# Reading a minibinder interface on a YqcC-like domain

The surface in question belongs to a YqcC-like domain-containing protein from Armatimonadota. It combines helical stretches, which carry aromatic, aliphatic and charged side chains, with loops rich in glycine and proline. A 92-residue minibinder covers it, mainly with its second helix.

Target sequence: MNKSEQLRQAFENIVNEMKTCGAWDAPAPAPEAYENMGAFGMKTMALEQWLKYVFVPAVQECVDGKRPWPPTSSVGAHAIREFDGANDRAELVSRLCEFDHLFRG

Starting binder: SRMERLLERFRSAAAELEELIPLDDDDEFQSTLFMLGMNAYAIVARYRDAKENADEEDEEAFRRVEAAAEESLAEMISELRRNIRTLRRRLQ

Structure prediction before any mutation:
């Protein structure tokens, strides 16, 4: 499987796990959430909201060939800290870390 | 436009930070760079959607989205530049 296909599959695995574990039920952020987001959207969004409404749409455009892939990914590293002790998120964290690993050269 | 200039400044600052991040970075700067890139993407997507609908919708609403996007980009550029300064000071 080439790198592009690996990235697509890893992305699909993230979305599928979000649906399985309930993270996909995150409500849309209020419009004010976009006004002062900071580095991780942590000032204005829960991580589940950020994943569904920021991360997923951005990666979908990369998969669709509409945007170049970023040179690195650290969403798994962030999720490890944010979901620490949340056992119902452990599989989601794993899928995010697998995605990050594909950016290691 | 101001949006185009801000986006150009964002990309330039992001590229500079990326170049300065040390190989042994423990996700201190790489995480920040990644997340700001994703946030900038979301802001641009929202701006573009609002702009496309302005001719058929409320132009005042578009201007509010535009102003918010510009303010957020400016703040993210400032955050990138703070990180660049921190790394440059470590090299002294």
């Amino acid at each position: 499987m080439n790198k592009s296909e690996q990235l697509r599959q890893a992305f699909e695995n993230i979305v599928n796990e979000m649906k399985t574990c309930g993270a996909w039920d995150a409500p849309a952020p209020a419009p004010e959430a976009y006004e002062n987001m900071g580095a991780f959207g942590m000032k204005t969004m829960a991580l589940e909201q950020w994943l569904k409404y920021v991360f997923v749409p951005a990666v979908q455009e990369c998969v669709d060939g509409k945007r170049p892939w970023p040179p690195t990914s650290s969403v798994g590293a962030h999720a490890i800290r944010e979901f620490d002790g949340a056992n119902d998120r452990a599989e989601l964290v794993s899928r995010l870390c697998e995605f990050d690993h594909l950016f290691r050269g | 436009s101001r949006m185009e200039r801000l986006l150009e400044r964002f990309r330039s600052a992001a590229a500079e930070l990326e170049e300065l991040i040390p190989l042994d970075d423990d996700d201190e700067f790489q995480s920040t760079l990644f997340m700001l890139g994703m946030n900038a993407y979301a802001i641009v997507a929202r701006y573009r959607d609002a702009k496309e609908n302005a001719d058929e919708e409320d132009e005042e609403a578009f201007r509010r989205v535009e102003a918010a996007a510009e303010e957020s980009l400016a703040e993210m550029i400032s955050e990138l530049r703070r990180n660049i300064r921190t790394l440059r000071r470590r090299l002294q």

All structures and binding changes here are computer predictions, not measurements. Each mutant is built from and compared with the parent, meaning the best design so far.

## The central face of helix 2

How does Phe34Leu affect the predicted favourability of binding? It goes down. The binder's Phe34 rests against the target's Phe55, Ser73, Ser74 and Val75, while the mutant cannot be placed with confidence. Leucine is also hydrophobic, so the site probably needs the size or flat shape of the ring.

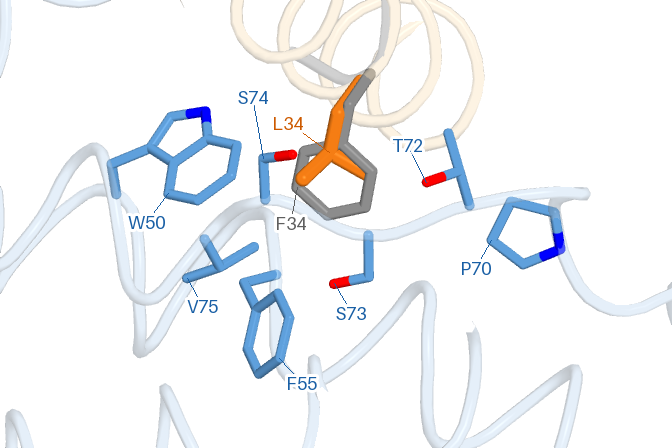
Phe34Leu near target Phe55, Ser73, Ser74 and Val75, with the old side chain gray, the new one orange and target residues blue. Throughout, dashed lines are the polar contacts of just the one model drawn; some don't hold up in repeat predictions, and the text doesn't count them.

I need a binder at least as good as the parent, so does Asn39Ala clear that bar? No, it is predicted to fall far short. The binder's Asn39 lies against target Met37 and hydrogen-bonds to Trp50 and the Gly38 backbone. Alanine's side chain cannot make such bonds, which may be why no reliable pose emerges.

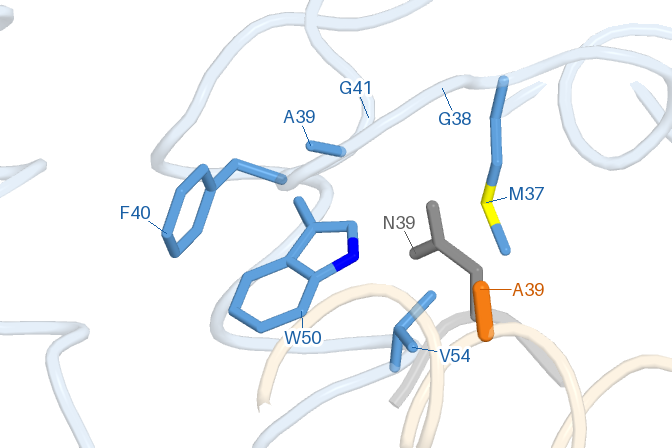
Asn39Ala with target Met37, Gly38 and Trp50.

What's the verdict on Ser31Glu? Very favourable: much stronger predicted binding. The binder's serine only grazes target Ser74. Glutamate packs against Ser74 and His78, hydrogen-bonds to His78 and forms a salt bridge with Arg81, while binder Met76 gains contact with target Met37. A longer, negative side chain seems to reach partners that serine cannot. This mutant becomes the parent.

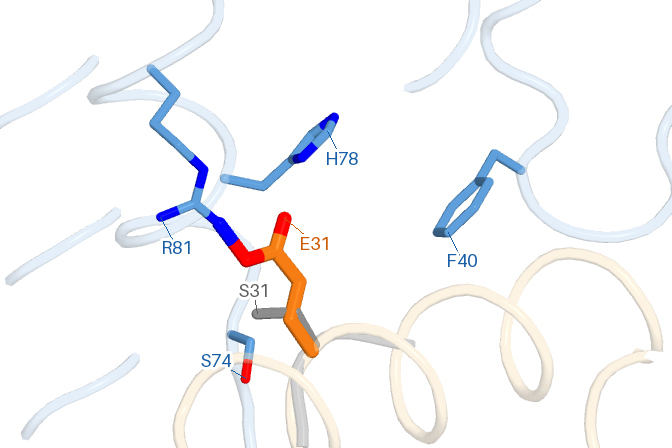
Ser31Glu with target Ser74, His78 and Arg81.

Does Phe34Leu + Arg48Leu + Glu75Gly give better affinity than the parent has? No, predicted affinity is far poorer, and the model finds no convincing placement. The replacements remove the binder's ring at 34, a positive charge near target Arg67, and a glutamate that brushes target Asn36 and Gly38. Phe34Leu is already unfavourable alone, and glycine may loosen helix 3, but their shares cannot be separated.

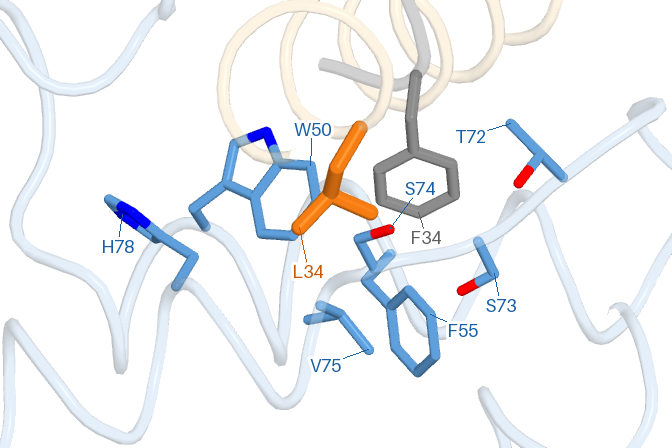
Phe34Leu with target Phe55, Ser73, Ser74 and Val75.

Would I regret ordering Met35Phe? No, it is predicted to improve binding. The binder's methionine touches target Met42, Trp50 and His78, and phenylalanine keeps these while adding Phe40 and Ser74. A ring plausibly fills this aromatic hollow more completely. Elsewhere, binder Tyr41 picks up target Pro57, and binder Glu31 stops packing against His78. The replacement is carried forward.

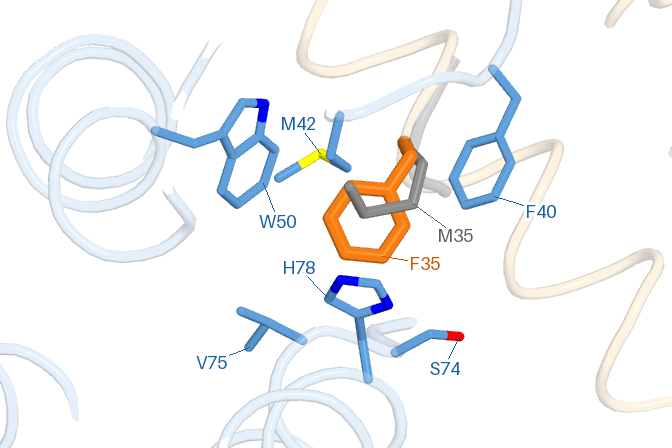
Met35Phe with target Phe40, Met42, Trp50, Ser74 and His78.

## Along helix 2 and across to helix 3

What does Ala42Phe do to the computed favourability of binding? It lowers it. The binder's alanine sits against target Val54, and phenylalanine also reaches Tyr34, Met37 and Tyr53. The added contacts do not explain the loss, though a large ring may crowd a close fit.

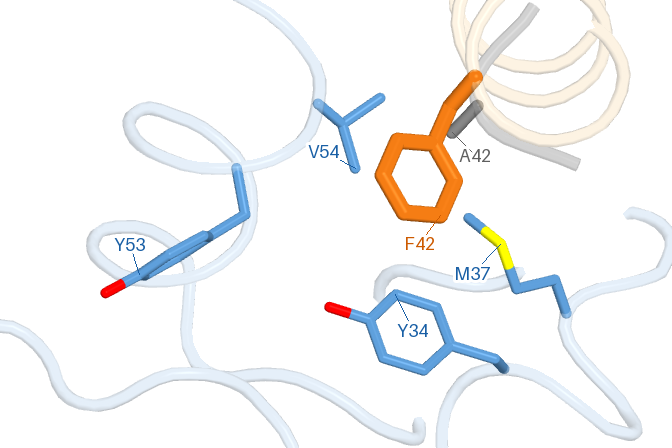
Ala42Phe with target Tyr34, Met37, Tyr53 and Val54.

Does Ser72Asn at least equal the parent? Yes, it roughly matches it in predicted binding. In this parent, the helix 3 serine only skims the target from Tyr34 to Gly38. Asparagine hydrogen-bonds to the backbone of Tyr34 and Glu35, yet brings no clear benefit, so serine stays.

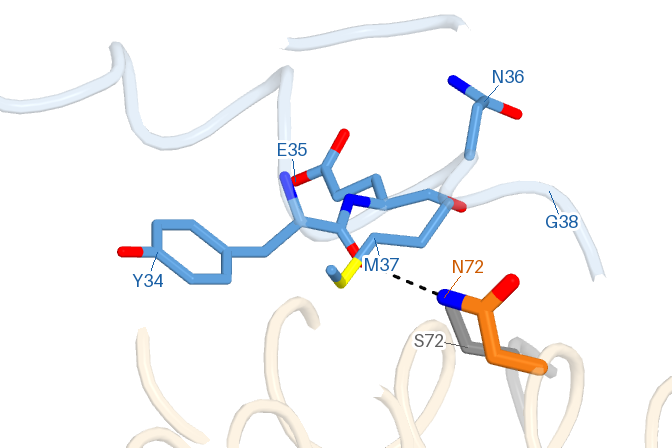
Ser72Asn beside the target stretch from Tyr34 to Gly38.

What's the binding verdict on Thr32Ile + Met38Val + Tyr41Arg? Very unfavourable: much weaker predicted binding, with no dependable pose. In the parent, Thr32 grazes target Phe40, Met38 leans on Trp50, and Tyr41 lies across Pro57, Ala58, Glu61 and Arg67, hydrogen-bonding to Glu61. Valine may be too short to reach Trp50, and arginine may be repelled by Arg67, but neither is tested alone.

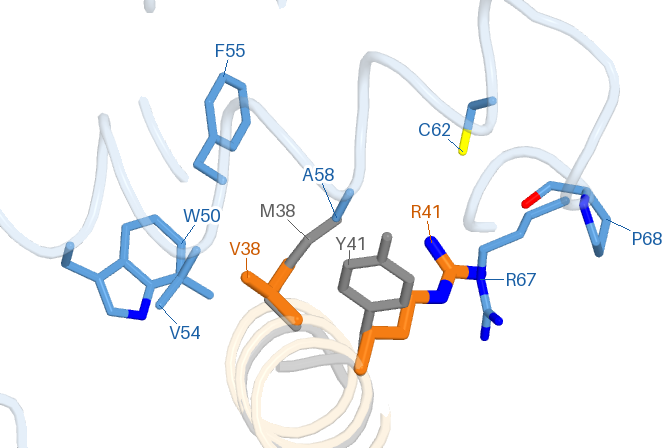
Tyr41Arg and Met38Val, laid onto the parent's pose, with target Trp50, Ala58 and Arg67.

Does Phe34Thr + Phe35Tyr + Glu75Val improve on the parent's affinity? No, predicted affinity is poorer. Binder Thr34 touches target Ser73 and hydrogen-bonds to the Ser74 backbone, but loses Phe55 and Val75. Binder Tyr35 hydrogen-bonds to target His78 but gives up Phe40 and Ser74, and Val75 on the binder makes no lasting contact. Even with a new salt bridge from binder Asp27 to target Arg104, polar gains seem not to repay the lost packing.

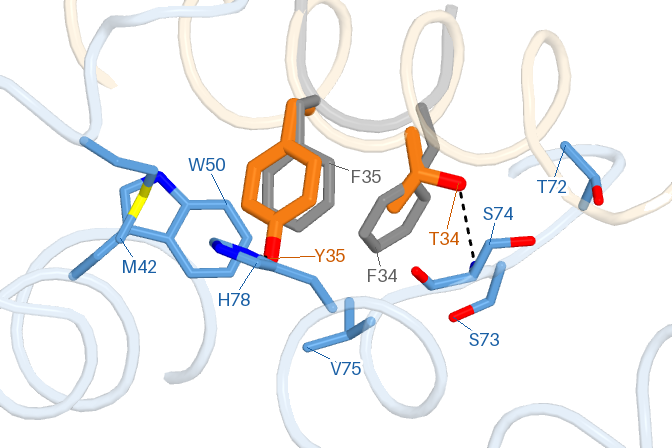
Phe35Tyr and Phe34Thr with target Trp50, Ser73, Ser74 and His78.

Is Asn39Ile an order I'd regret? Very probably, as predicted binding gets much worse and the placement becomes uncertain. Isoleucine is close to asparagine in size but cannot keep its hydrogen bond to target Trp50. Together with the alanine mutant, this suggests that the position needs a polar group, not just bulk against target Met37.

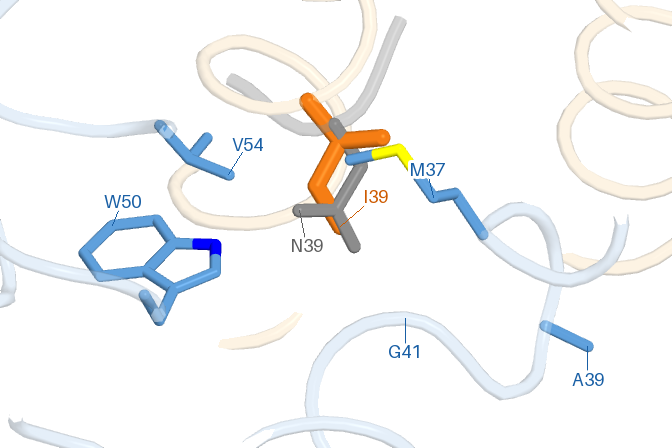
Asn39Ile with target Met37, Ala39 and Trp50.

How is the modelled favourability of binding affected by Glu31Arg + Phe35Tyr + Glu75Asp? It drops sharply. Binder Arg31 still touches target Ser74, but loses the hydrogen bond to His78 and puts a positive charge beside Arg81, where the salt bridge was. Binder Tyr35 trades target Met42 and Ser74 for Ala39, and binder Asp75 only brushes target Asn36. The charge reversal is the likeliest cause, though it is not isolated.

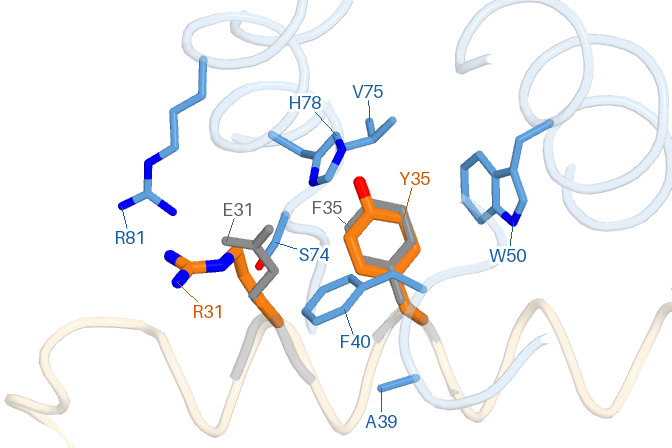
Phe35Tyr and Glu31Arg with target Phe40, Trp50, His78 and Arg81.

## The rim of the interface

Does Gly37Thr + Val44Ile + Glu71Arg meet the standard set by the parent? Yes, and it is predicted to surpass it. None of the old residues touches the target consistently. Now binder Thr37 grazes target Pro70, Ile44 packs against target Arg67, and Arg71 forms a salt bridge with target Glu35.

Binder Phe34 and Met38 also reach Pro70, although binder Tyr41 lets go of target Pro57 and Glu61, and binder Arg11 comes near the like-charged Arg67. Added packing and a complementary charge could both help, so the credit belongs to the set, which becomes the parent.

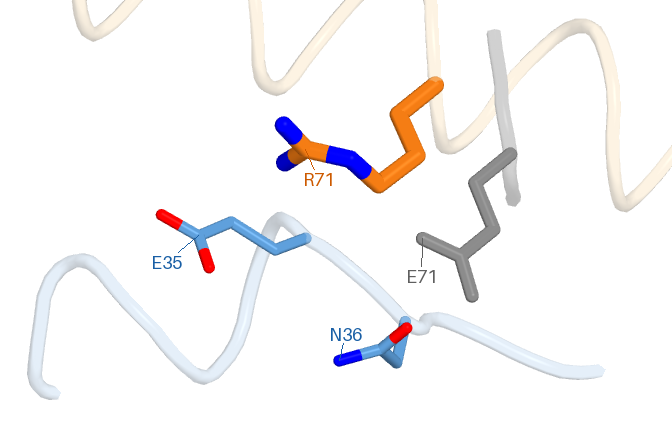
Glu71Arg with target Glu35 and Asn36.

What's the verdict on Ser72Asn in this parent? Unfavourable: weaker predicted binding. Here the binder's serine already hydrogen-bonds to the backbone of target Tyr34 and Glu35, and asparagine keeps only the Tyr34 bond. Binder Arg48 also loses its salt bridge with target Glu61, while binder Arg64 gains one with Glu35. The replacement may cost more than before because serine is now better engaged.

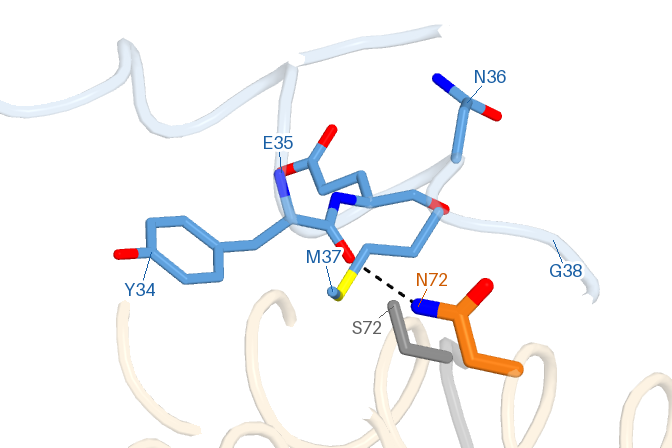
Ser72Asn with target Tyr34, Glu35 and Asn36.

Does Gln30Ala give better affinity than the parent has? No, predicted affinity is about equal. Both glutamine and alanine make only glancing contact with target Thr72 and Ser74, so this binder side chain appears to contribute little. The parent keeps its glutamine.

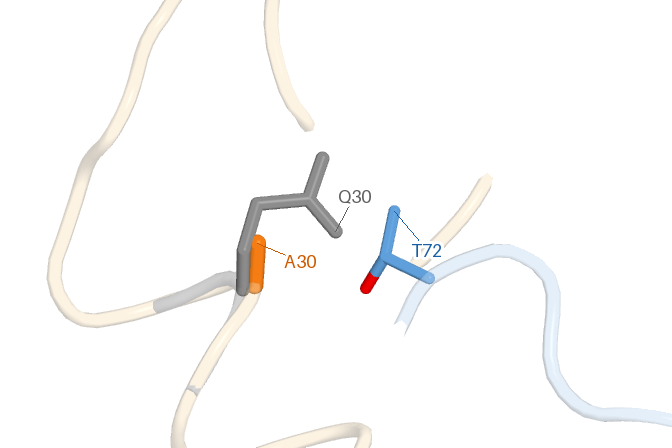
Gln30Ala beside target Thr72.

## Helix 2 and the target's loops

Would I be sorry to order Phe34Ser + Asn39Tyr + Ile44Glu? Very likely, since predicted binding gets much worse. Binder Ser34 hydrogen-bonds to target Thr72 but abandons the ring's whole patch, including Phe55, Pro70 and Val75. Binder Tyr39 keeps a bond to target Trp50, touches Val54, and bonds to the backbone of Gly41 instead of Gly38 and Ala39. Binder Glu44 forms a salt bridge with target Arg67. The new bonds seem unable to offset the missing ring, though the tyrosine may also fit poorly.

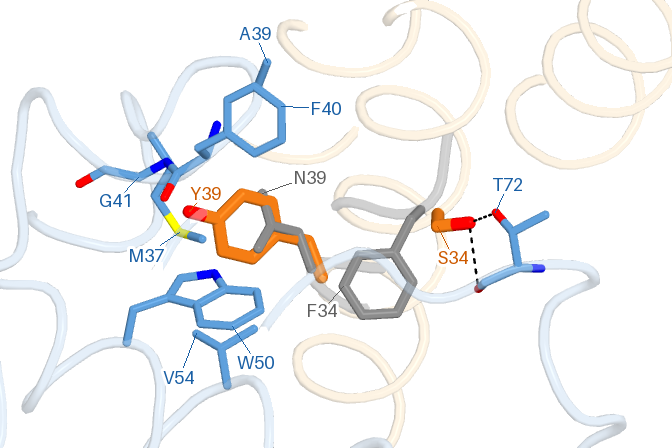
Asn39Tyr and Phe34Ser with target Met37, Gly41, Trp50 and Thr72.

How does Gln30Glu + Tyr41Trp + Met76Val change the predicted favourability of binding? It goes down. Binder Glu30 settles against target Thr72, while binder Val76 loses methionine's light touch on target Met37. Binder Trp41 keeps target Ala58, Cys62 and Arg67 and adds Pro70, but loses tyrosine's hydrogen bond to the Pro68 backbone. Binder Phe34 also loses Pro70, and Met38 loses Ala58, so the larger ring may be displacing its neighbours.

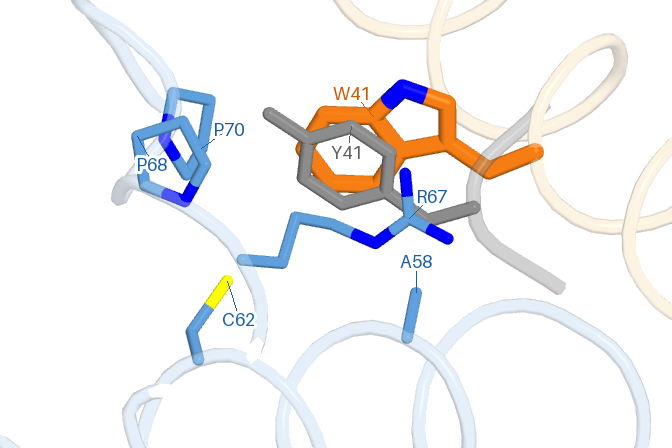
Tyr41Trp with target Ala58, Cys62, Arg67, Pro68 and Pro70.

Is Phe34Lys + Phe35Val + Glu79Lys at least as good as the parent? No, it is predicted to fall far short, and no trustworthy pose is found. The binder loses the rings that cover target Phe55 and Val75 on one side and Phe40, Trp50 and His78 on the other, and it reverses a charge beside target Ala39. Lysine and valine are probably poor substitutes on this largely nonpolar surface.

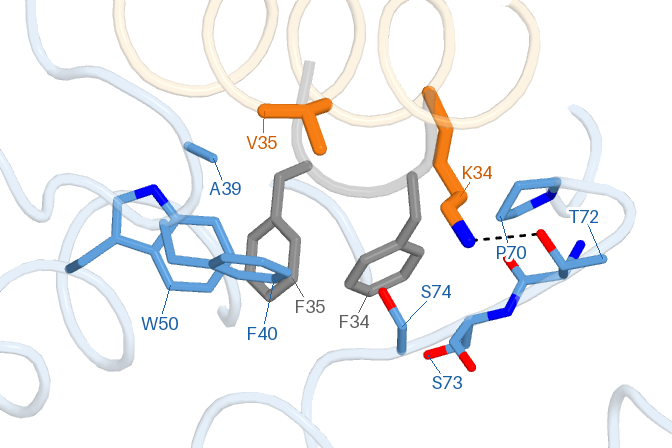
Phe34Lys and Phe35Val with target Phe40, Trp50, Pro70 and Ser74.

What's the binding verdict on Phe35Val + Ile43Pro + Glu79Tyr? Very unfavourable: much weaker predicted binding, in a shifted pose. Binder Val35 touches target Ala39 and Phe40 but no longer Trp50, Ser74 or His78. Binder Pro43 and Tyr79 lose the parent's contacts with target Met37 and Ala39, respectively. Proline may also distort helix 2, so the smaller side chain at 35 cannot take all the blame.

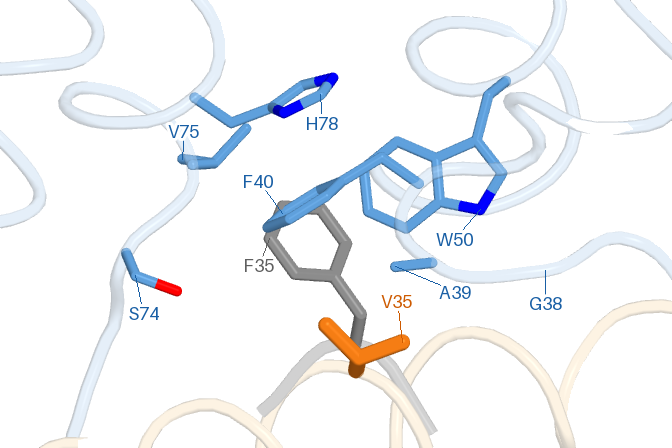
Phe35Val with target Ala39, Phe40, Trp50 and His78.

## The whole interface

The best design carries Ser31Glu + Met35Phe + Gly37Thr + Val44Ile + Glu71Arg. It is predicted to bind far better than the starting binder, with a confidently modelled interface.

Final binder: SRMERLLERFRSAAAELEELIPLDDDDEFQETLFFLTMNAYAIIARYRDAKENADEEDEEAFRRVEAAAERSLAEMISELRRNIRTLRRRLQ

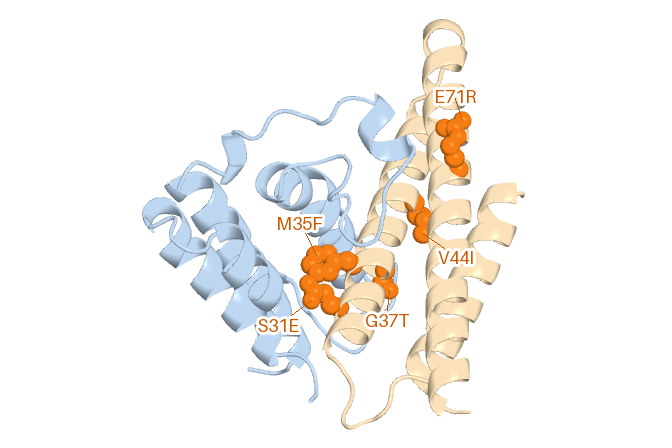
The final complex, with the target pale blue, the binder pale orange and side chains that differ from the start as orange spheres.

At the centre, the predictions favour phenylalanine at binder positions 34 and 35, the first against target Phe55, Pro70 and Val75 and the second against Phe40, Trp50 and His78. They favour asparagine at 39, bonding to target Trp50 and the nearby loop backbone, and glutamate at 31, facing target Arg81. Alanine at 42 and serine at 72 are best left small. Met38 and Tyr41 look worth keeping, although they are changed only in combinations.

At the rim, the predictions favour Thr37, Ile44 and Arg71 as a set, facing target Pro70, Arg67 and Glu35. Binder position 30 tolerates alanine.

They weigh against shrinking either central ring, putting a nonpolar residue at 39 or a large ring at 42, and probably against a positive charge at 31 or a proline within helix 2. On this target, extra hydrogen bonds and salt bridges look most useful when the aromatic packing stays intact.